# Fitting a nanobody to the helical face of a DUF1040 protein

The chemical problem at this site is that hydrophobic and charged side chains share the same helices. A binder has to cover alanine, leucine and isoleucine while accommodating the acids and arginines around them, which are costly to pull out of water without a partner. The target is a DUF1040 domain-containing protein from Pseudomonadota, and the binder is a 120-residue nanobody (VHH). All structures and binding outcomes here are computed predictions, and none comes from an assay.

Target sequence: MRDPARIDQVLALLEEVWRRDPDLRLGQLIYNAARLREPQLFEVFSIEDSMLQEGLIRYLEKLQRTGSGLLK

Starting nanobody: EVQLVESGGGVVQPGGSLRLSCAASGFTLSNFKTYWYRQAAGIERELIASILARGIKVYVDSVKGRFTISRDNSENTMYLQMNSLRAEDTGLYYCAASRRLGGGIRIEYWGQGTLVTVSS

Numbering runs sequentially along each chain, with no antibody scheme. Each variant is built on and compared with the working design, meaning the best one so far.

## CDR2 and CDR3 against the target

Think of Leu52→Val, in the binder's CDR2, as a large downgrade to predicted binding. Leucine rests against target Ala12 and Glu16, whereas the valine variant has no reliable modelled placement. Valine is shorter and branches next to the backbone, so it may fill that space poorly. Leu52 stays.

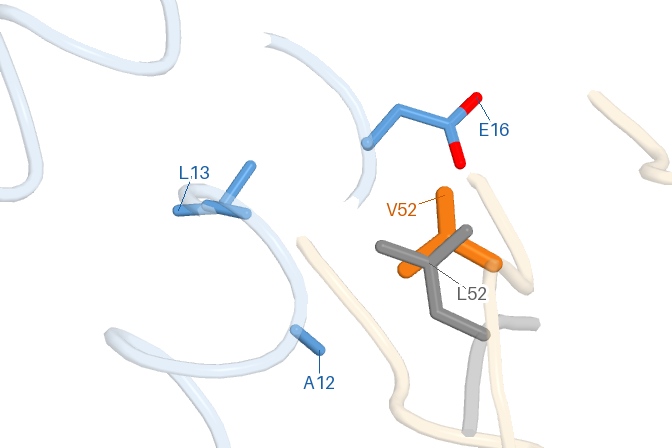
Leu52→Val, with the old side chain in gray, the new one in orange, and target Ala12, Leu13 and Glu16 in blue. Only one of the repeated predictions is pictured each time, with dashes for its possible hydrogen bonds; the text follows the consensus of the predictions, so the two can differ.

Carrying Ile107→Leu in CDR3, the binder forms a predicted interaction that roughly matches that of the working design. Isoleucine lies against target Leu71, while leucine finds no lasting partner. Elsewhere, binder Leu52 picks up target Leu13, and binder Glu46 loses its salt bridge to target Arg65. The Leu71 contact seems to be worth little, and the replacement is not kept.

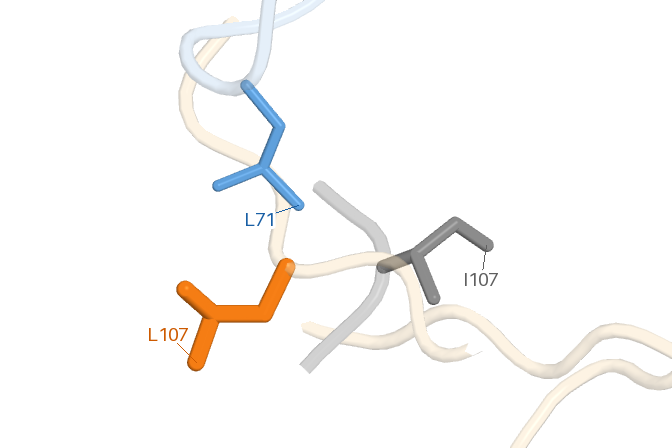
Ile107→Leu beside target Leu71.

The Lys33→Pro/Gly103→Ser/Ile105→Gly variant's engagement with the target is predicted to intensify greatly. In CDR1, Lys33 pairs with target Glu16 but also sits near the positive target Arg19. Proline packs against Glu16 without that repulsion. In CDR3, Ser103 loses the backbone hydrogen bond that glycine makes to target Arg19, and Gly105 trades isoleucine's packing on target Arg19 and Arg20 for a backbone hydrogen bond to Arg20.

The binder also shifts, and its Tyr35 gains hydrogen bonds to target Arg20 and Gln64. Less repulsion and crowding near the arginines is a plausible explanation, but no single replacement can take the credit. This becomes the working design.

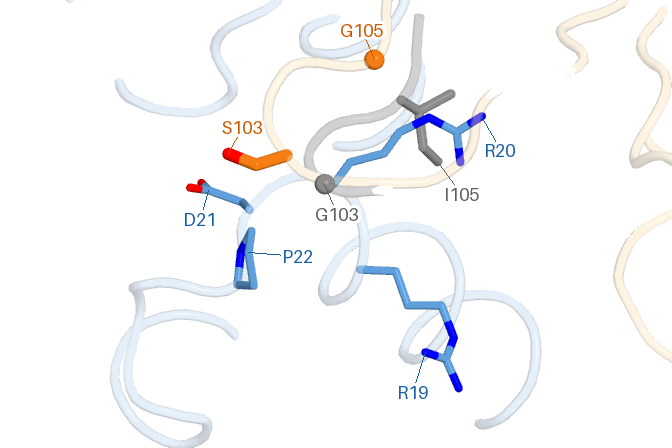
Ile105→Gly and Gly103→Ser near target Arg19, Arg20, Asp21 and Pro22, with the old binder laid onto the new pose.

## Along CDR2

Following Arg54→Met, the target is expected to be bound far worse than by the working design. Binder Arg54 now forms a salt bridge with target Glu15, and the methionine variant cannot be placed with confidence. Methionine keeps a long, flexible chain but drops the charge, which suggests that the ion pair matters. Arg54 is retained.

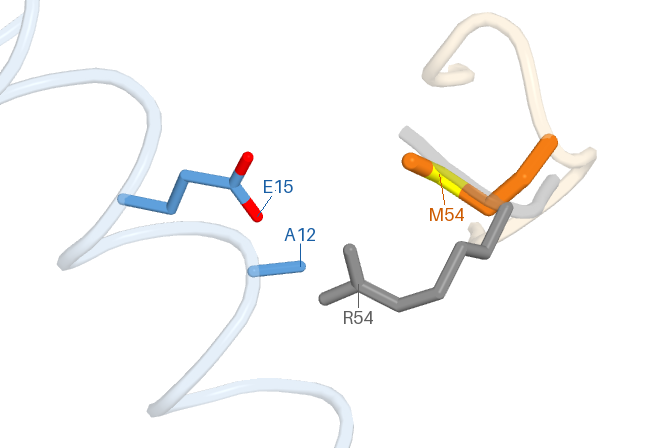
Arg54→Met near target Ala12 and Glu15, with the variant laid onto the earlier design's pose.

Taken on its own, Leu52→Tyr appears to disfavor modelled binding strongly. In the working design, leucine nestles against target Ala12, Leu13 and Glu16. With tyrosine, no dependable complex emerges. Since both a smaller and a larger side chain fare badly, the space probably selects for shape, and leucine stays.

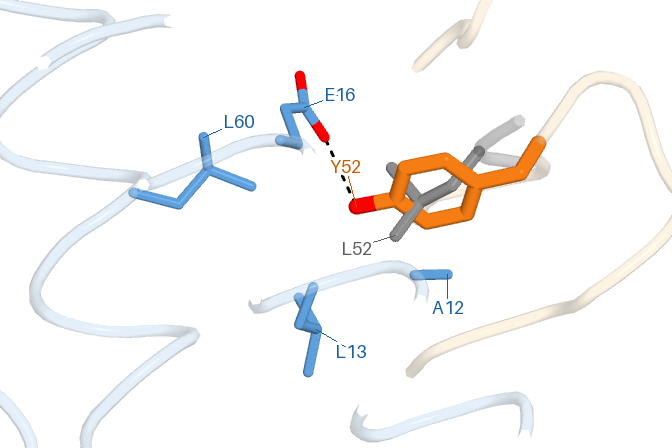
Leu52→Tyr among target Ala12, Leu13, Glu16 and Leu60.

Predicted affinity following Leu52→Ile decreases sharply relative to the working design. Isoleucine still touches target Ala12, Leu13 and Glu16, but the binder shifts. Its Tyr35 loses the hydrogen bond to target Gln64, and its Glu44 and Arg45 let go of target Arg65, although binder Arg54 gains a salt bridge to target Asp8. Moving the branch point may be enough to unseat distant contacts, so leucine is kept even over its isomer.

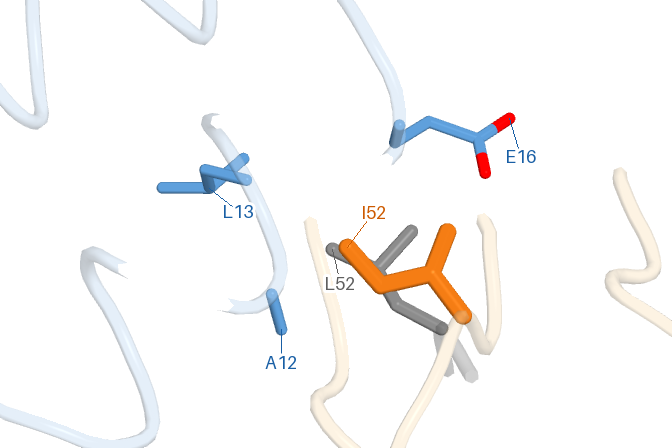
Leu52→Ile against target Ala12, Leu13 and Glu16.

Think of Tyr59→Asn, at the end of CDR2, as a major downgrade to computed binding. Tyrosine only grazes target Gln53 and Ile57, and asparagine grazes Ile57, so direct contacts don't explain the drop. The pose moves, however, and binder Arg45 and Leu47 lose backbone hydrogen bonds to target Arg65 and Glu61, respectively. Tyr59 may support the binder's own surface, and it remains in place.

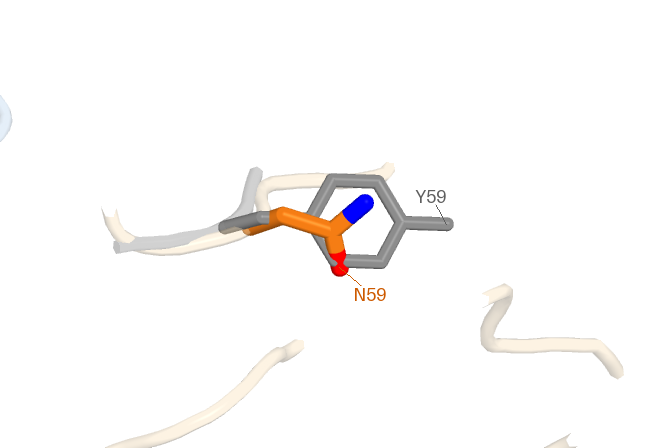
Tyr59→Asn with the old binder laid onto the new pose and no target residue close enough to draw.

## Across the CDR loops

Carrying Gly102→Gln in CDR3, the binder is predicted to hold the target about as well as the working design does. Glycine brushes target Arg19 and Arg20, and glutamine brushes only Arg20. Binder Leu101 gains packing on target Arg19, while binder Arg45 loses its backbone bond to target Arg65. The added side chain seems to contribute little and is not carried forward.

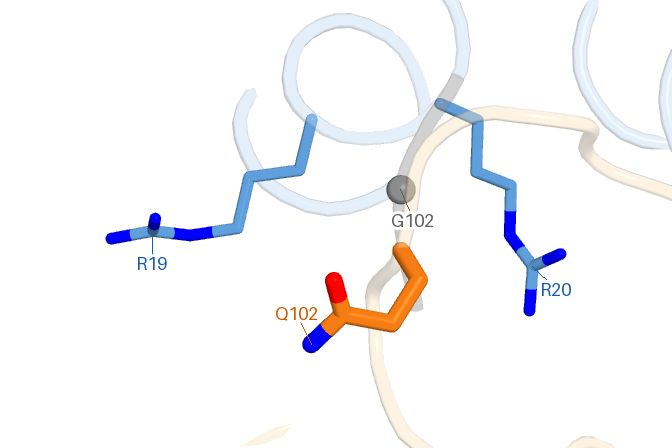
Gly102→Gln near target Arg19 and Arg20.

The Tyr35→Leu/Ala53→Ser/Arg54→Asn variant's modelled engagement fades severely, leaving no trustworthy pose. In the working design, Tyr35 of CDR1 hydrogen-bonds to target Glu16, Arg20 and Gln64, which a leucine side chain cannot do. Asparagine likewise cannot reproduce Arg54's salt bridge to target Glu15, while binder Ala53 has only glancing contacts to lose. Either polar loss could account for the result, and the set is dropped.

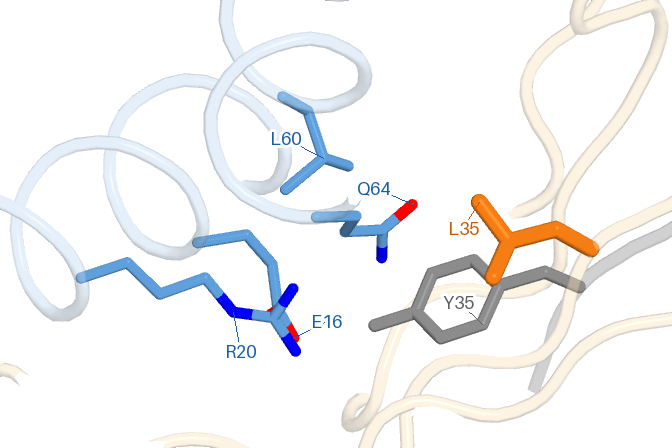
Tyr35→Leu among target Glu16, Arg20, Leu60 and Gln64.

Following Tyr35→Ala/Val58→Leu/Gly104→Ser, the target is predicted to be bound much worse, again without a credible placement. Alanine removes Tyr35's ring and hydroxyl. In the working design, Val58 of CDR2 sits on target Gln9 and Leu13, and Gly104 of CDR3 hardly reaches target Gly67. The lost tyrosine is the natural suspect, though this variant does not isolate it. None of these replacements is kept.

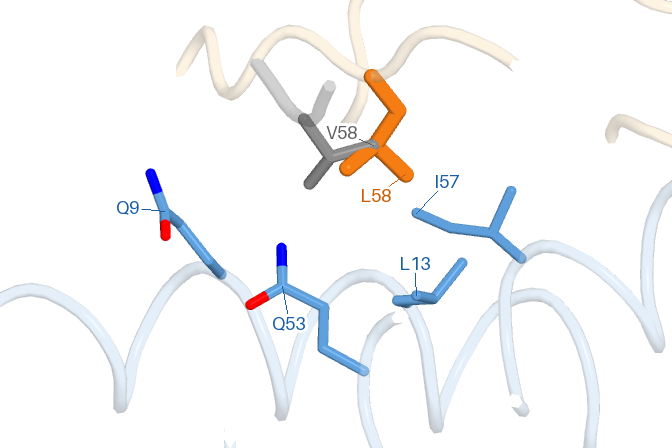
Val58→Leu near target Gln9, Leu13, Gln53 and Ile57.

Taken as a set, Ala53→His/Val58→Leu/Gly105→Gln appears neutral for predicted binding. Binder His53 gains a hydrogen bond to target Glu16, Leu58 covers target Leu13 and Ile57, and Gln105 gives up the backbone bond to target Arg20. Gains and losses may cancel as the pose shifts, and the working design is unchanged. Leu58 is tolerated in this company, which adds to the suspicion on Tyr35→Ala in the previous variant.

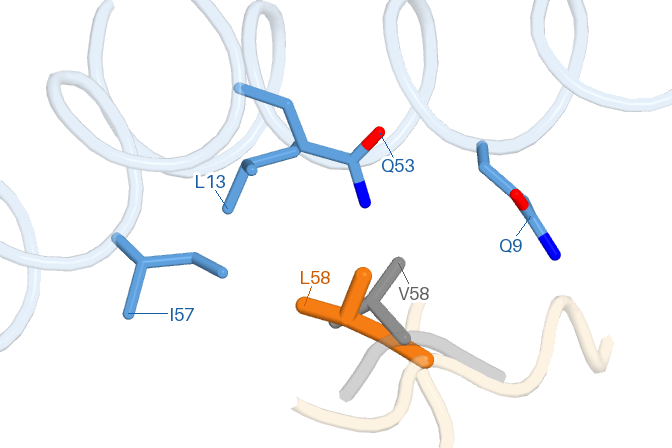
Val58→Leu in this combination, with target Gln9, Leu13, Gln53 and Ile57.

Computed affinity following Ile56→His in CDR2 falls far below that of the working design. Isoleucine lies across target Asp8, Gln9 and Ala12, while the histidine variant finds no convincing position. A flat, polar ring is presumably a poor substitute for aliphatic packing on this stretch of helix, even with an acid nearby. Ile56 stays.

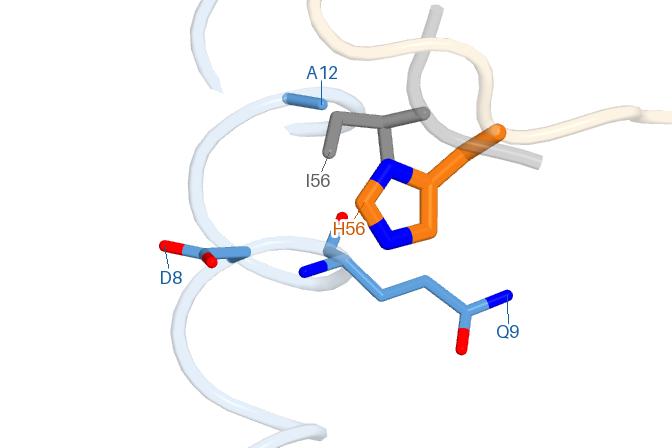
Ile56→His beside target Asp8, Gln9 and Ala12.

## CDR3, the target's arginines and its tail

Think of Gly102→Trp as a downgrade to predicted binding. Tryptophan only skims target Arg19, where glycine skims both Arg19 and Arg20, and binder Val58 gains contact with target Ile57. These contacts don't explain the loss. Since glutamine is tolerated here, the bulky indole may be awkward for the loop, and Gly102 is retained.

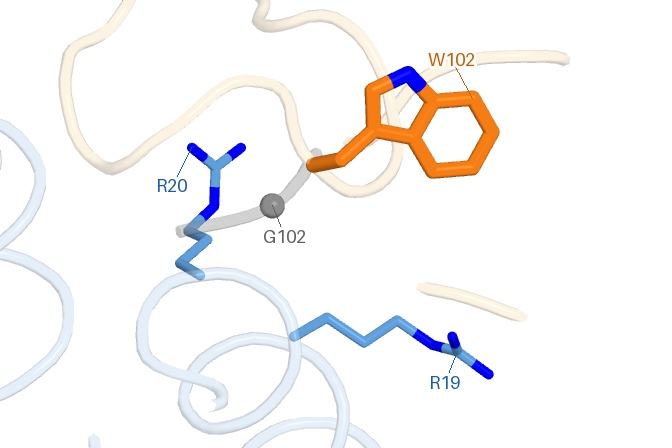
Gly102→Trp near target Arg19 and Arg20.

Carrying Ser103→Gly, the binder forms a modelled interaction that is stronger than that of the working design. Serine scarcely meets target Arg19 and the restored glycine has no persistent contact, so the effect is probably indirect, perhaps through backbone freedom. As the pose shifts, binder Tyr37 settles on target Glu61 and Gln64, and binder Val58 reaches target Ile57. Some contacts go, including binder Leu52's packing on target Glu16 and binder Gly105's bond to target Arg20.

This becomes the working design. It also suggests that the earlier gain with Pro33 and Gly105 comes in spite of the serine that accompanies them.

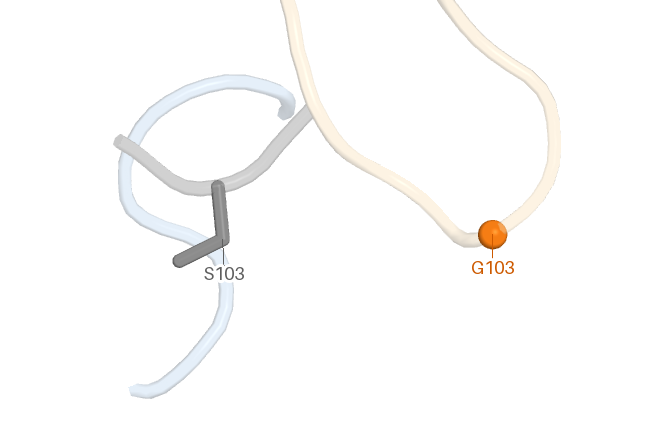
Ser103→Gly with the old binder laid onto the new pose and no target residue near enough to draw.

The Arg106→Tyr variant's engagement with the target is predicted to intensify. Binder Arg106 makes a salt bridge with target Glu16 but also presses against the like-charged target Arg20. Tyrosine packs against both Arg19 and Arg20, and binder Leu52 regains target Glu16. Aromatic rings pair well with arginine, and that contact, along with the relief of repulsion, plausibly outweighs the lost salt bridge. Tyr106 joins the working design.

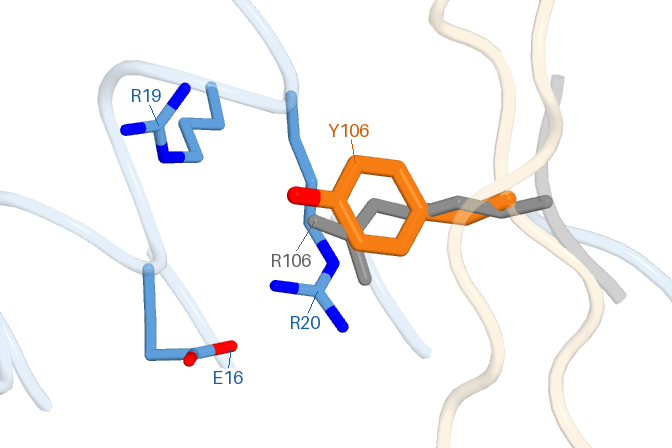
Arg106→Tyr with target Glu16, Arg19 and Arg20.

Following Ile107→Tyr, the target is expected to be bound about as well as by the working design. Isoleucine has no stable partner in this pose, and tyrosine only brushes Gly69 and Leu71 in the target's tail. Binder Glu108 gains packing on target Ser68 without evident benefit, so Ile107 stays.

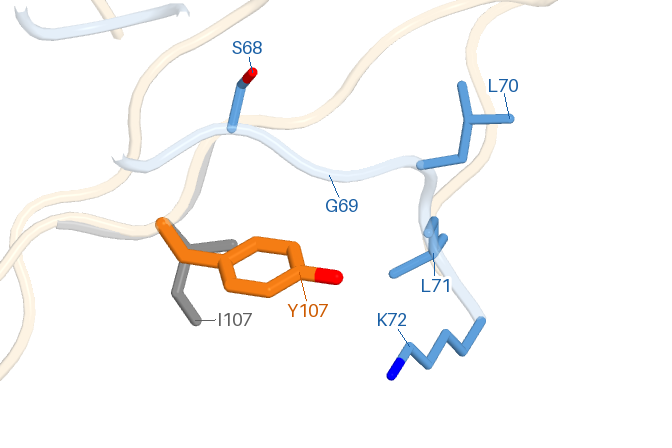
Ile107→Tyr beside the target segment from Ser68 to Lys72.

## What this target wants from a binder

The best design overall carries Lys33→Pro/Ile105→Gly/Arg106→Tyr. It is predicted to bind far better than the start, with a confidently modelled interface.

Final sequence: EVQLVESGGGVVQPGGSLRLSCAASGFTLSNFPTYWYRQAAGIERELIASILARGIKVYVDSVKGRFTISRDNSENTMYLQMNSLRAEDTGLYYCAASRRLGGGGYIEYWGQGTLVTVSS

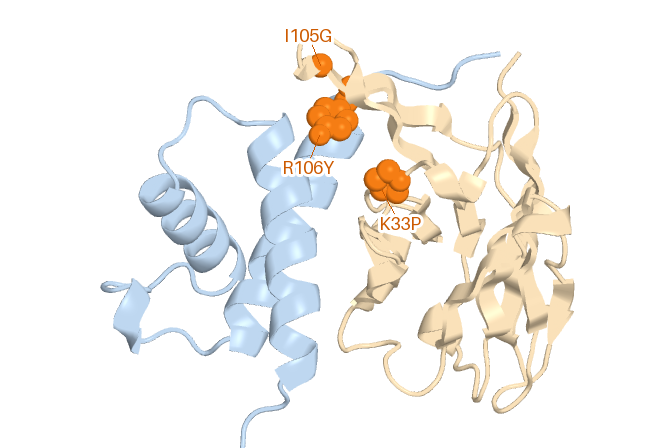
The whole final complex, with the target in pale blue, the binder in pale orange and the side chains that differ from the start as orange spheres.

The predictions favor closely fitted aliphatic side chains in CDR2: Leu52 against target Ala12, Leu13 and Glu16, and Ile56 against target Asp8, Gln9 and Ala12. They also favor a positive Arg54 opposite target Glu15, and keeping binder Tyr59 despite its slight contact. Binder Tyr35, which hydrogen-bonds to target Glu16 and lies against Gln64, looks important too, although it is only ever replaced in combination.

The framework supplies much of the remaining modelled interface. Binder Leu47 covers target Ile57, Leu60 and Glu61, binder Tyr37 and Trp110 meet target Gln64, and binder Glu44 and Arg45 hold target Arg65. No variant tests these positions directly.

Around target Arg19 and Arg20, the predictions favor an aromatic residue at binder position 106 and glycine at 103, with Pro33 and Gly105 supported as a pair. Binder Glu108 offers Arg20 an opposite charge, while binder Arg100 remains near Arg19, so some like charge is evidently tolerated.

The things to avoid, by these predictions, are reshaping binder Leu52, putting histidine at 56 or tryptophan at 102, removing the charge at 54, and reaching for target Glu16 with a positive side chain that also crowds the neighboring arginines. Replacements at binder position 107, beside the target's tail, make little predicted difference.